Side-chain replacements in a minibinder against a GPP34 family phosphoprotein

The target, a GPP34 family phosphoprotein from Tetragenococcus koreensis or possibly one domain of it, has this sequence: MLLTEKLQLLSINPQTNKPYVRTISYFPAVLSGALLGDLLVNQYVQLNGKKVVVINQQTDKSLLKDILVAMSEQEKTIKFWMQNLQKRSKDIEATIKHTFVQSGILTTKTSLFNKEKYELNEKKRTDYVLKIKAEIKFSLSKLEREEQLQPEEQEQLLLLGLIDSAKLLPILFPNNNEIKEAKKQIKKLKSSSLINKEIQSAINTIDTLNSSAGAFMMR

The starting design is a minibinder of 67 residues: MEYIIRITEEQADRLYAENDDDIREFYNDKDDDDDDSEVLAFEYEHDGYRYFVYMDSDGNLRLKIVR

Predicted starting complex, target first:
Amino acid sequence: MLLTEKLQLLSINPQTNKPYVRTISYFPAVLSGALLGDLLVNQYVQLNGKKVVVINQQTDKSLLKDILVAMSEQEKTIKFWMQNLQKRSKDIEATIKHTFVQSGILTTKTSLFNKEKYELNEKKRTDYVLKIKAEIKFSLSKLEREEQLQPEEQEQLLLLGLIDSAKLLPILFPNNNEIKEAKKQIKKLKSSSLINKEIQSAINTIDTLNSSAGAFMMR
Amino acid sequence: MEYIIRITEEQADRLYAENDDDIREFYNDKDDDDDDSEVLAFEYEHDGYRYFVYMDSDGNLRLKIVR
């Protein structure tokens, strides 16, 4: 799963089949950051100064394909693309939900008024969330011990930063002390020599989007 | 007249799901240094009243009811 897809999955309340209210106001910006993070981490794009440059367009993922075409046609700043992706956030969500229907994470239902509604497979959601939590905790324990991180472990720490920006940490960590510790480790990531350049760039980009939280953490 | 009450996250999530057809969502478009601003999440209408769910500057969820 892409970072963007993992974030979308975590945003869905299994009791209501709707987004958690706590994330609604933040989600378009963070989802856009997640998508750009996916592009950077998988080396579809790189930064040349502040400009986003496409270096690989070869993907079978419909979520990435259209944005990579757009980026290859015009060279724009990272800020421009973040704003552009935010305007597309509902289309991005729709594409991810379609993928989730194909994989059985979501099922479609027709309401009494012929409106299409999605229903979350609670078992699959639980299994994916537990796996995501375990992977993040494993990567955090390695970071705490100052051990060398594999690229996929570094991506899980980027995901943790995205989850924090989306105000979704309580979904993974029901205890306030765990949330405080997670936020401390996210701050540590910004200056860690254990994180490769591409992932550090993605972390810094996403932190800029959530400027009030990021600015406070930089103090 | 307006009324403001504190609600739980579970109450907010339930209101969001129960009023799905009438929801208008709001996104945080403030990227300046105003950390103390309230963050409006969604609104809906019911029986001639407007209901607003927002997060106050302390992170508490509120329901505002306006005629």

The site centers on a target stretch from Asn13 to Pro28, where the nonpolar Val21 and Ile24 lie among the basic Lys18 and Arg22, with Lys90 and Lys115 adding further positive charge. The binder meets it with its first helix, the following loop, and its second and third strands. Binder Ala12, Tyr16, Tyr27 and Phe42 cover the nonpolar surface, while Glu9, Asp20, Asp21 and Glu25 form salt bridges with target Arg22, Lys18, Lys115 and Lys90, respectively.

All structures here are computed, so every effect on binding is a prediction, not a measurement. Each round applies one or more replacements to the reference, the best design up to that point.

Round 1 combines Y27H and F42Q. Binder Tyr27, on the second strand, rests against target Ile24 and Pro28, and binder Phe42, on the third, covers target Val21. The variant scores far below the reference and is dropped. It has no reliable placement on the target. Putting smaller, more polar groups in place of both rings probably weakens the nonpolar contact, though the two effects cannot be separated.

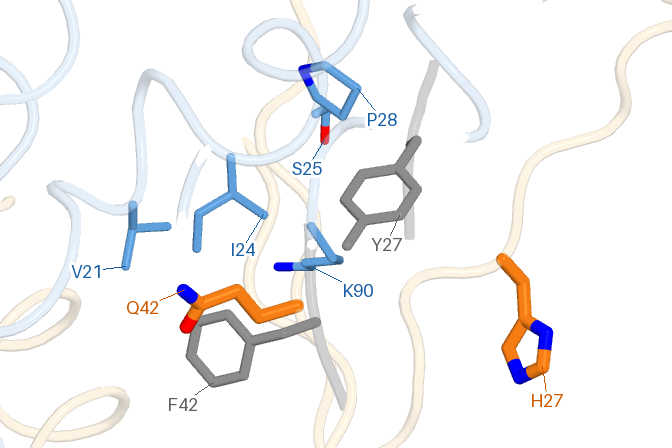
Y27H and F42Q near target Val21, Ile24 and Pro28, with old side chains in gray, new ones in orange and target residues in blue. The close-ups each come from a single predicted structure, whose polar contacts are dashed; the text counts only contacts that most of the models share.

Round 2 makes D31K and L40Y. Binder Asp31 is a loop residue without a consistent target contact, and Leu40, on the third strand, forms a backbone hydrogen bond to target Ser25. The pair is predicted to improve binding and enters the reference. The binder shifts on the target, leaving its Tyr40 just grazing target Ser25 and its Lys31 without a regular partner. These contacts do not explain the gain.

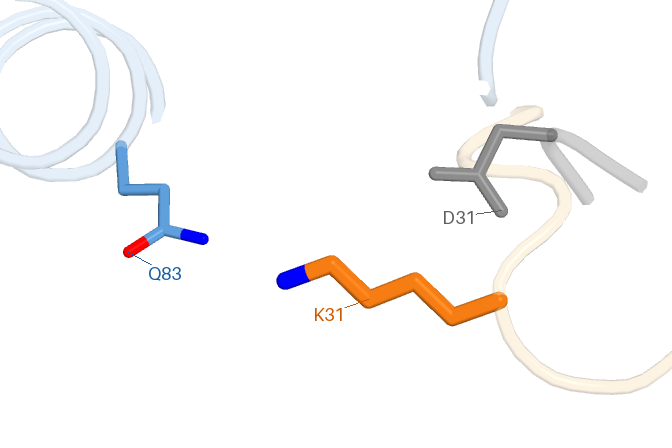
D31K, shown with target Gln83.

Round 3 pairs D29N with F42V. The binder's loop residue Asp29 brushes Ser212 and Ala213 near the target's C terminus, while its Phe42 still lies on target Val21. This variant ranks much lower, and the reference stands. Its binding position is uncertain. A valine may be too short to reach the surface that the ring covers, but the lost loop charge could also matter.

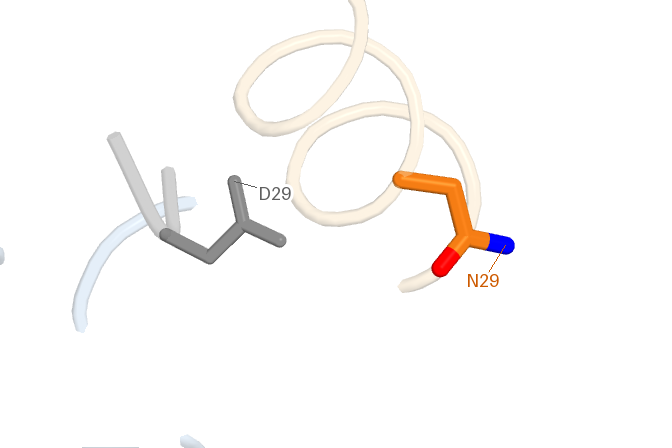
D29N, with no target residue close enough to be drawn.

Round 4 introduces E9W, A12F and F42I. In the binder's first helix, Glu9 pairs with target Arg22, and Ala12 joins binder Phe42 against target Val21. By the score, the result is far inferior and is discarded. No dependable complex emerges. Plausible causes include the missing salt bridge, crowding where a phenyl ring is added to a closely packed alanine, and loss of the ring at position 42.

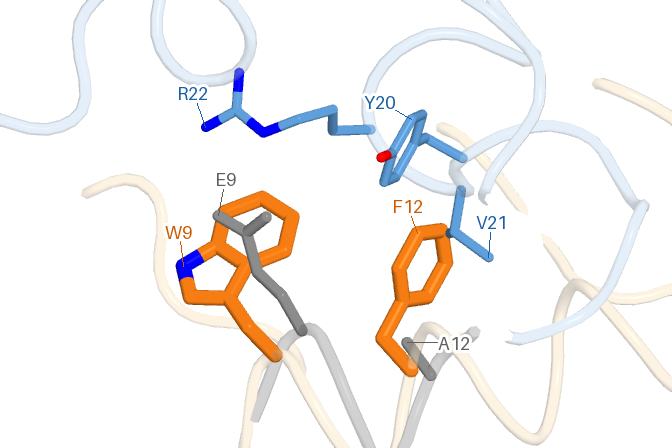
E9W and A12F beside target Tyr20, Val21 and Arg22.

Round 5 alters the second strand and the next loop with E25I, F26T and N28T. Binder Glu25 lies against target Ile24 and pairs with Lys90, while binder Phe26 lightly touches target Ile24 and Ser25. Binder Asn28 contacts target Ser25 and Tyr26, with a main-chain hydrogen bond to the serine. The set is predicted to impair binding and is not kept. The model cannot place it with confidence. Isoleucine cannot supply the salt bridge, and three beta-branched residues close together may fit this segment poorly.

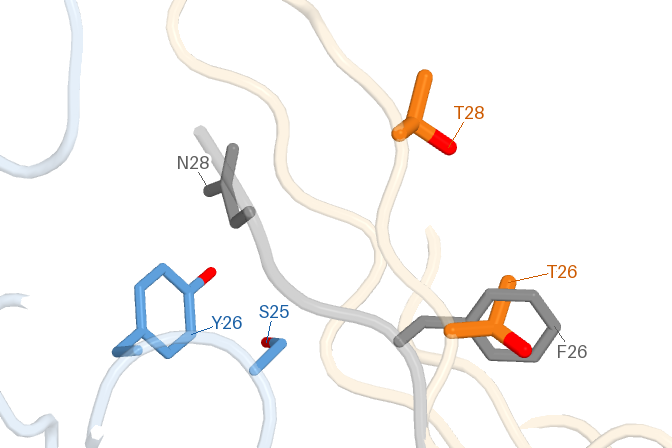
N28T and F26T near target Ser25 and Tyr26.

Round 6 tests D13H, V39S and Y40Q. Binder Asp13, in the first helix, hydrogen bonds to target Asn13 and the backbone of Val21. On the third strand, binder Val39 rests on target Tyr26, and binder Tyr40 grazes target Ser25. The variant scores far below the reference and is set aside. Its contacts are unresolved, but histidine may not reproduce the carboxylate's hydrogen bonds, and both strand replacements remove nonpolar surface.

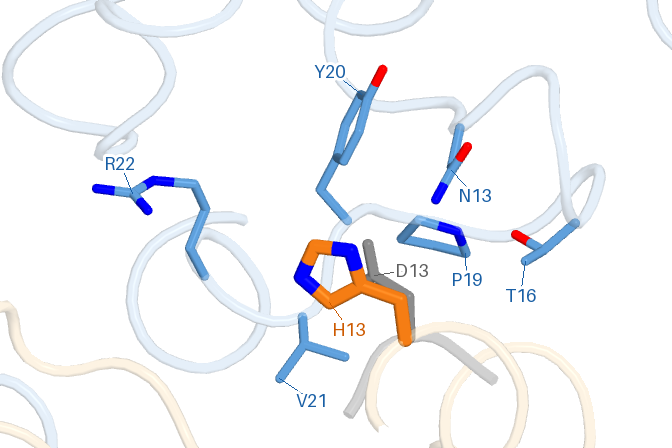
D13H among target Asn13, Thr16, Tyr20 and Val21.

Round 7 consists of F26A and K30V. Binder Phe26 has only marginal contact with target Ile24 and Ser25, and the binder's loop residue Lys30 leans on target Ala213. Together they are predicted to impair binding severely, so neither is retained. No bound arrangement is well defined. Alanine favors strands less than phenylalanine does and might loosen the second strand, although the loop replacement may be equally responsible.

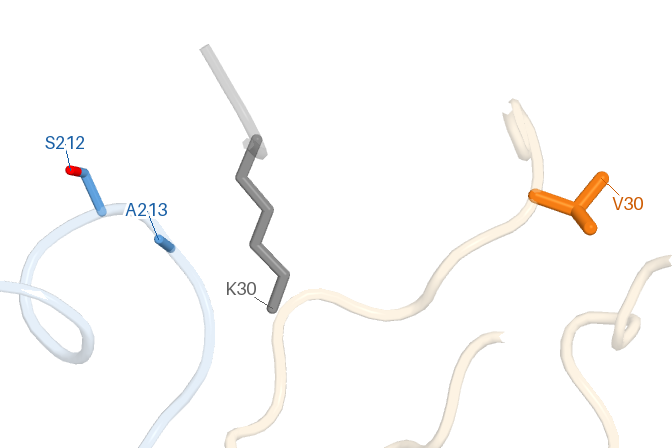
K30V next to target Ser212 and Ala213.

Round 8 applies D13Y and K30S, changing the binder aspartate that bonds to target Asn13 and Val21 and the binder lysine that touches target Ala213. The design ranks far lower and is dropped. Again the complex is too uncertain to interpret. Both variants at position 13 exchange a compact hydrogen-bond acceptor for a ring, which suggests limited room there, but neither tests that position alone.

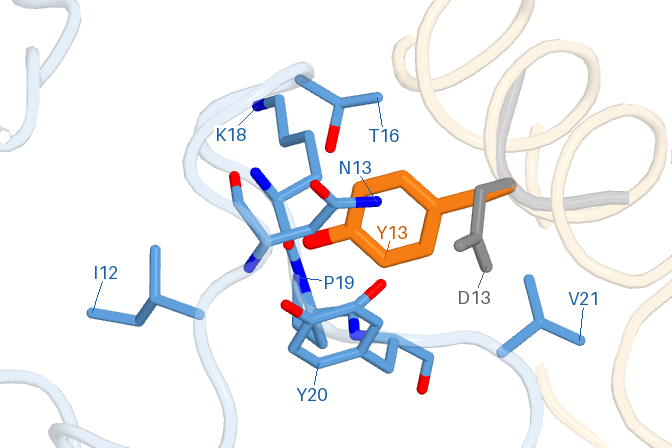
D13Y with target Asn13, Thr16, Lys18 and Val21.

Round 9 makes the single replacement M55Y on the binder's fourth strand, where methionine has no persistent target contact. The variant scores above the reference and takes its place. Binder Tyr55 now lies against target Arg22. The likely benefit is added contact area, since an aromatic face suits both the aliphatic stem and the flat, charged end of an arginine.

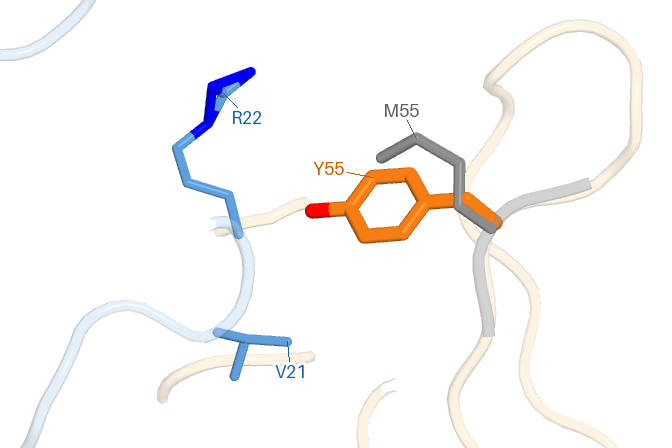
M55Y beside target Val21 and Arg22.

Round 10 couples F42Y with L61V. Binder Phe42 covers target Val21, whereas Leu61, on the binder's fifth strand, has no regular target partner. The pair is superior by the score and is carried forward. Binder Tyr42 keeps the contact with target Val21, which also gains binder Tyr55 as a neighbor and loses binder Tyr16. Binder Val61 stays out of the interface. Tyrosine preserves the ring absent from the glutamine, valine and isoleucine variants, consistent with an aromatic preference at position 42, although the gain cannot be assigned to either replacement.

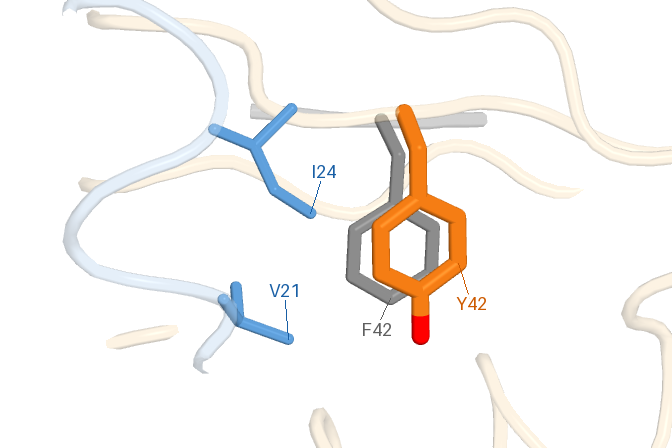
F42Y with target Val21 and Ile24.

Round 11 places D20P and D22E in the loop after the first helix. Binder Asp20 rests against target Lys18 and forms salt bridges with it and Lys117, while binder Asp22 has no consistent partner. This design ranks lower, leaving the reference unchanged. Neither new residue holds a target contact, and several nearby contacts rearrange. Removing a carboxylate that serves two lysines is the probable cost, and proline may also constrain the loop.

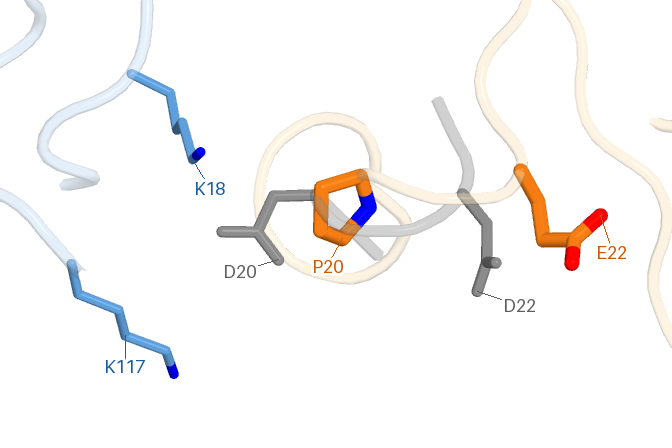
D20P and D22E near target Lys18 and Lys117.

Round 12 tests V66I at a fifth-strand binder position that makes no sustained contact with the target. The variant scores about level with the reference, which is retained. Isoleucine makes no such contact either, and an extra methylene outside the interface appears to matter little.

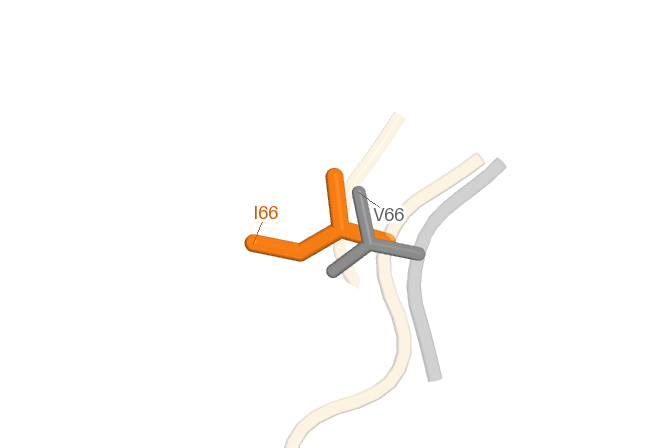
V66I, with no target residue within drawing range.

Round 13 examines E25M alone, replacing the binder glutamate that lies on target Ile24 and pairs with Lys90. It is predicted to impair binding strongly and is not adopted. Binder Met25 touches target Ile24 and Met217, but the salt bridge is gone. Some contacts form elsewhere, while binder Ala12, Tyr16 and Tyr27 lose target Val21, Pro19 and Pro28, respectively. Because methionine preserves local packing, the negative charge is probably what this position needs.

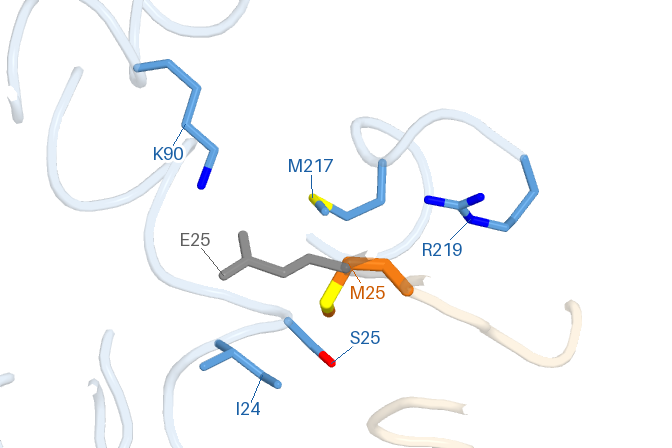
E25M among target Ile24, Lys90, Met217 and Arg219.

Round 14 joins E25K with F26M, changing the same binder partner of target Lys90 and the adjacent phenylalanine that skims target Ile24 and Ser25. The variant is far inferior by the score and is discarded. Binder Lys25 finds no stable partner, although binder Met26 and Tyr42 now reach target Ile24. Repulsion from target Lys90 is a reasonable explanation, and it agrees with the poor showing of both other variants that lack the acid.

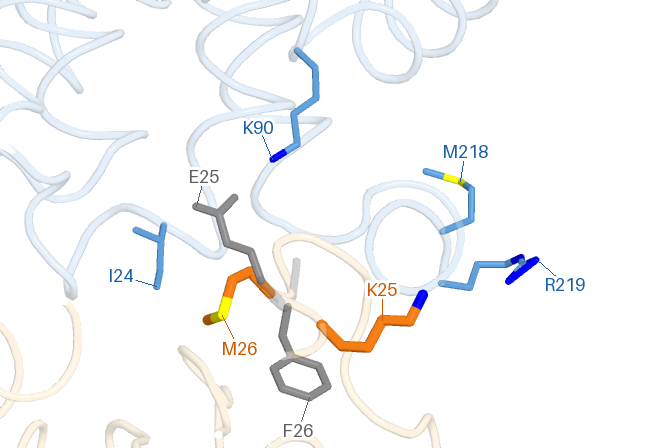
E25K and F26M near target Ile24, Lys90, Met218 and Arg219.

Round 15 brings together Y27V, D35R and S57K. In the reference, binder Tyr27 contacts target Ser25, Pro28, Met217 and Met218, while the binder's loop residues Asp35 and Ser57 have no lasting contacts. The design ranks higher and becomes the reference. Binder Val27 fits against target Pro28, Met217 and Arg219 and forms a main-chain hydrogen bond with Met217. The smaller, strand-favoring valine may let the binder's second strand pair with the target's C-terminal strand. Binder Arg35 and Lys57 gain no partners, but they change the net charge and may share in the effect.

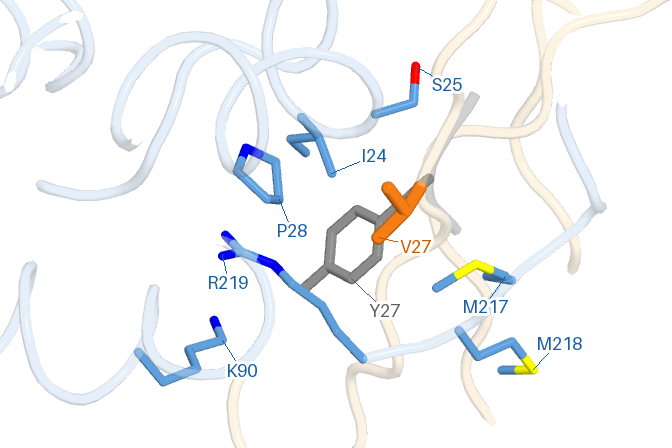
Y27V with target Pro28, Met217, Met218 and Arg219.

Round 16 makes N60D on the binder's fifth strand, where asparagine has no regular contact with the target. The variant scores below the reference and is not kept. Binder Asp60 also lacks a partner, and the salt bridge between binder Asp20 and target Lys117 disappears. That loss may contribute, but the local contacts do not explain how it arises.

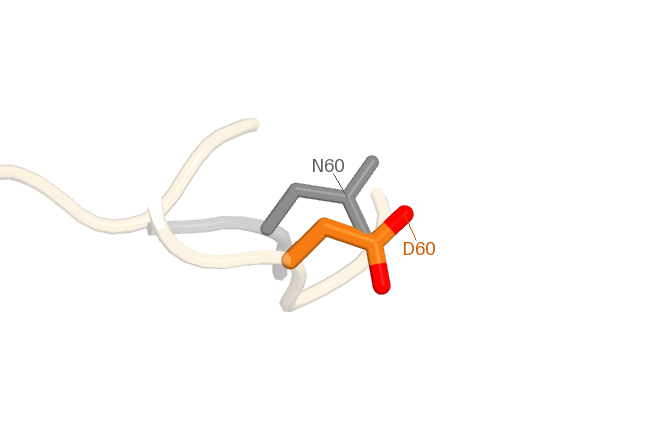
N60D, with no target residue near enough to appear.

The best design overall comes from round 15 and carries Y27V, D31K, D35R, L40Y, F42Y, M55Y, S57K and L61V. It ranks far higher than the starting design, and its interface is predicted with confidence. Its sequence is: MEYIIRITEEQADRLYAENDDDIREFVNDKKDDDRDSEVYAYEYEHDGYRYFVYYDKDGNVRLKIVR

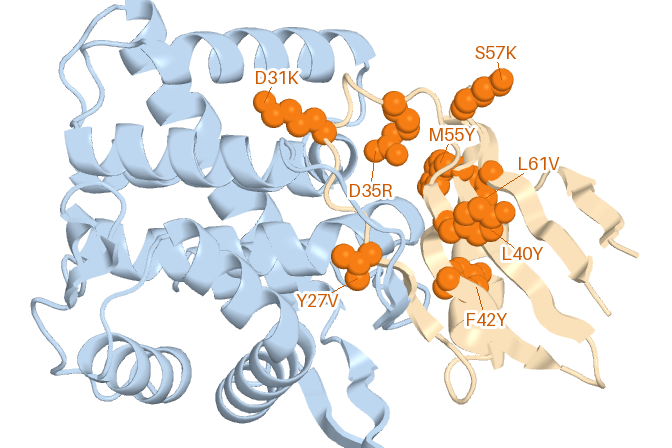
The whole final complex, with the target in pale blue, the binder in pale orange and side chains that differ from the start as orange spheres.

For this target, the predictions favor a binder that surrounds nonpolar packing with well-placed acids. Binder Glu25, which pairs with target Lys90 and Arg219 in the final model, has the clearest support because it is tested alone. Binder Asp20 pairs with target Lys18 and Lys117, binder Glu9 pairs with target Arg22, and binder Asp13 bonds to target Asn13 and Val21, though the evidence for these comes from combined replacements. Around target Val21, the favored binder residues are a small Ala12 and aromatic rings at positions 42 and 55, the latter also covering target Arg22.

The predictions also favor engaging the target's C-terminal segment. Binder Glu25 and a compact Val27 make main-chain hydrogen bonds to target Arg219 and Met217, respectively. The rings of binder Phe26 and Tyr40 meet target Phe216, and binder Lys30 and Lys31 lie along the preceding stretch. The changes to avoid, on this computed evidence, are removing or reversing the charge at binder position 25 and, less certainly, losing the other interface acids, adding bulk at positions 12 or 13, or giving up the ring at position 42.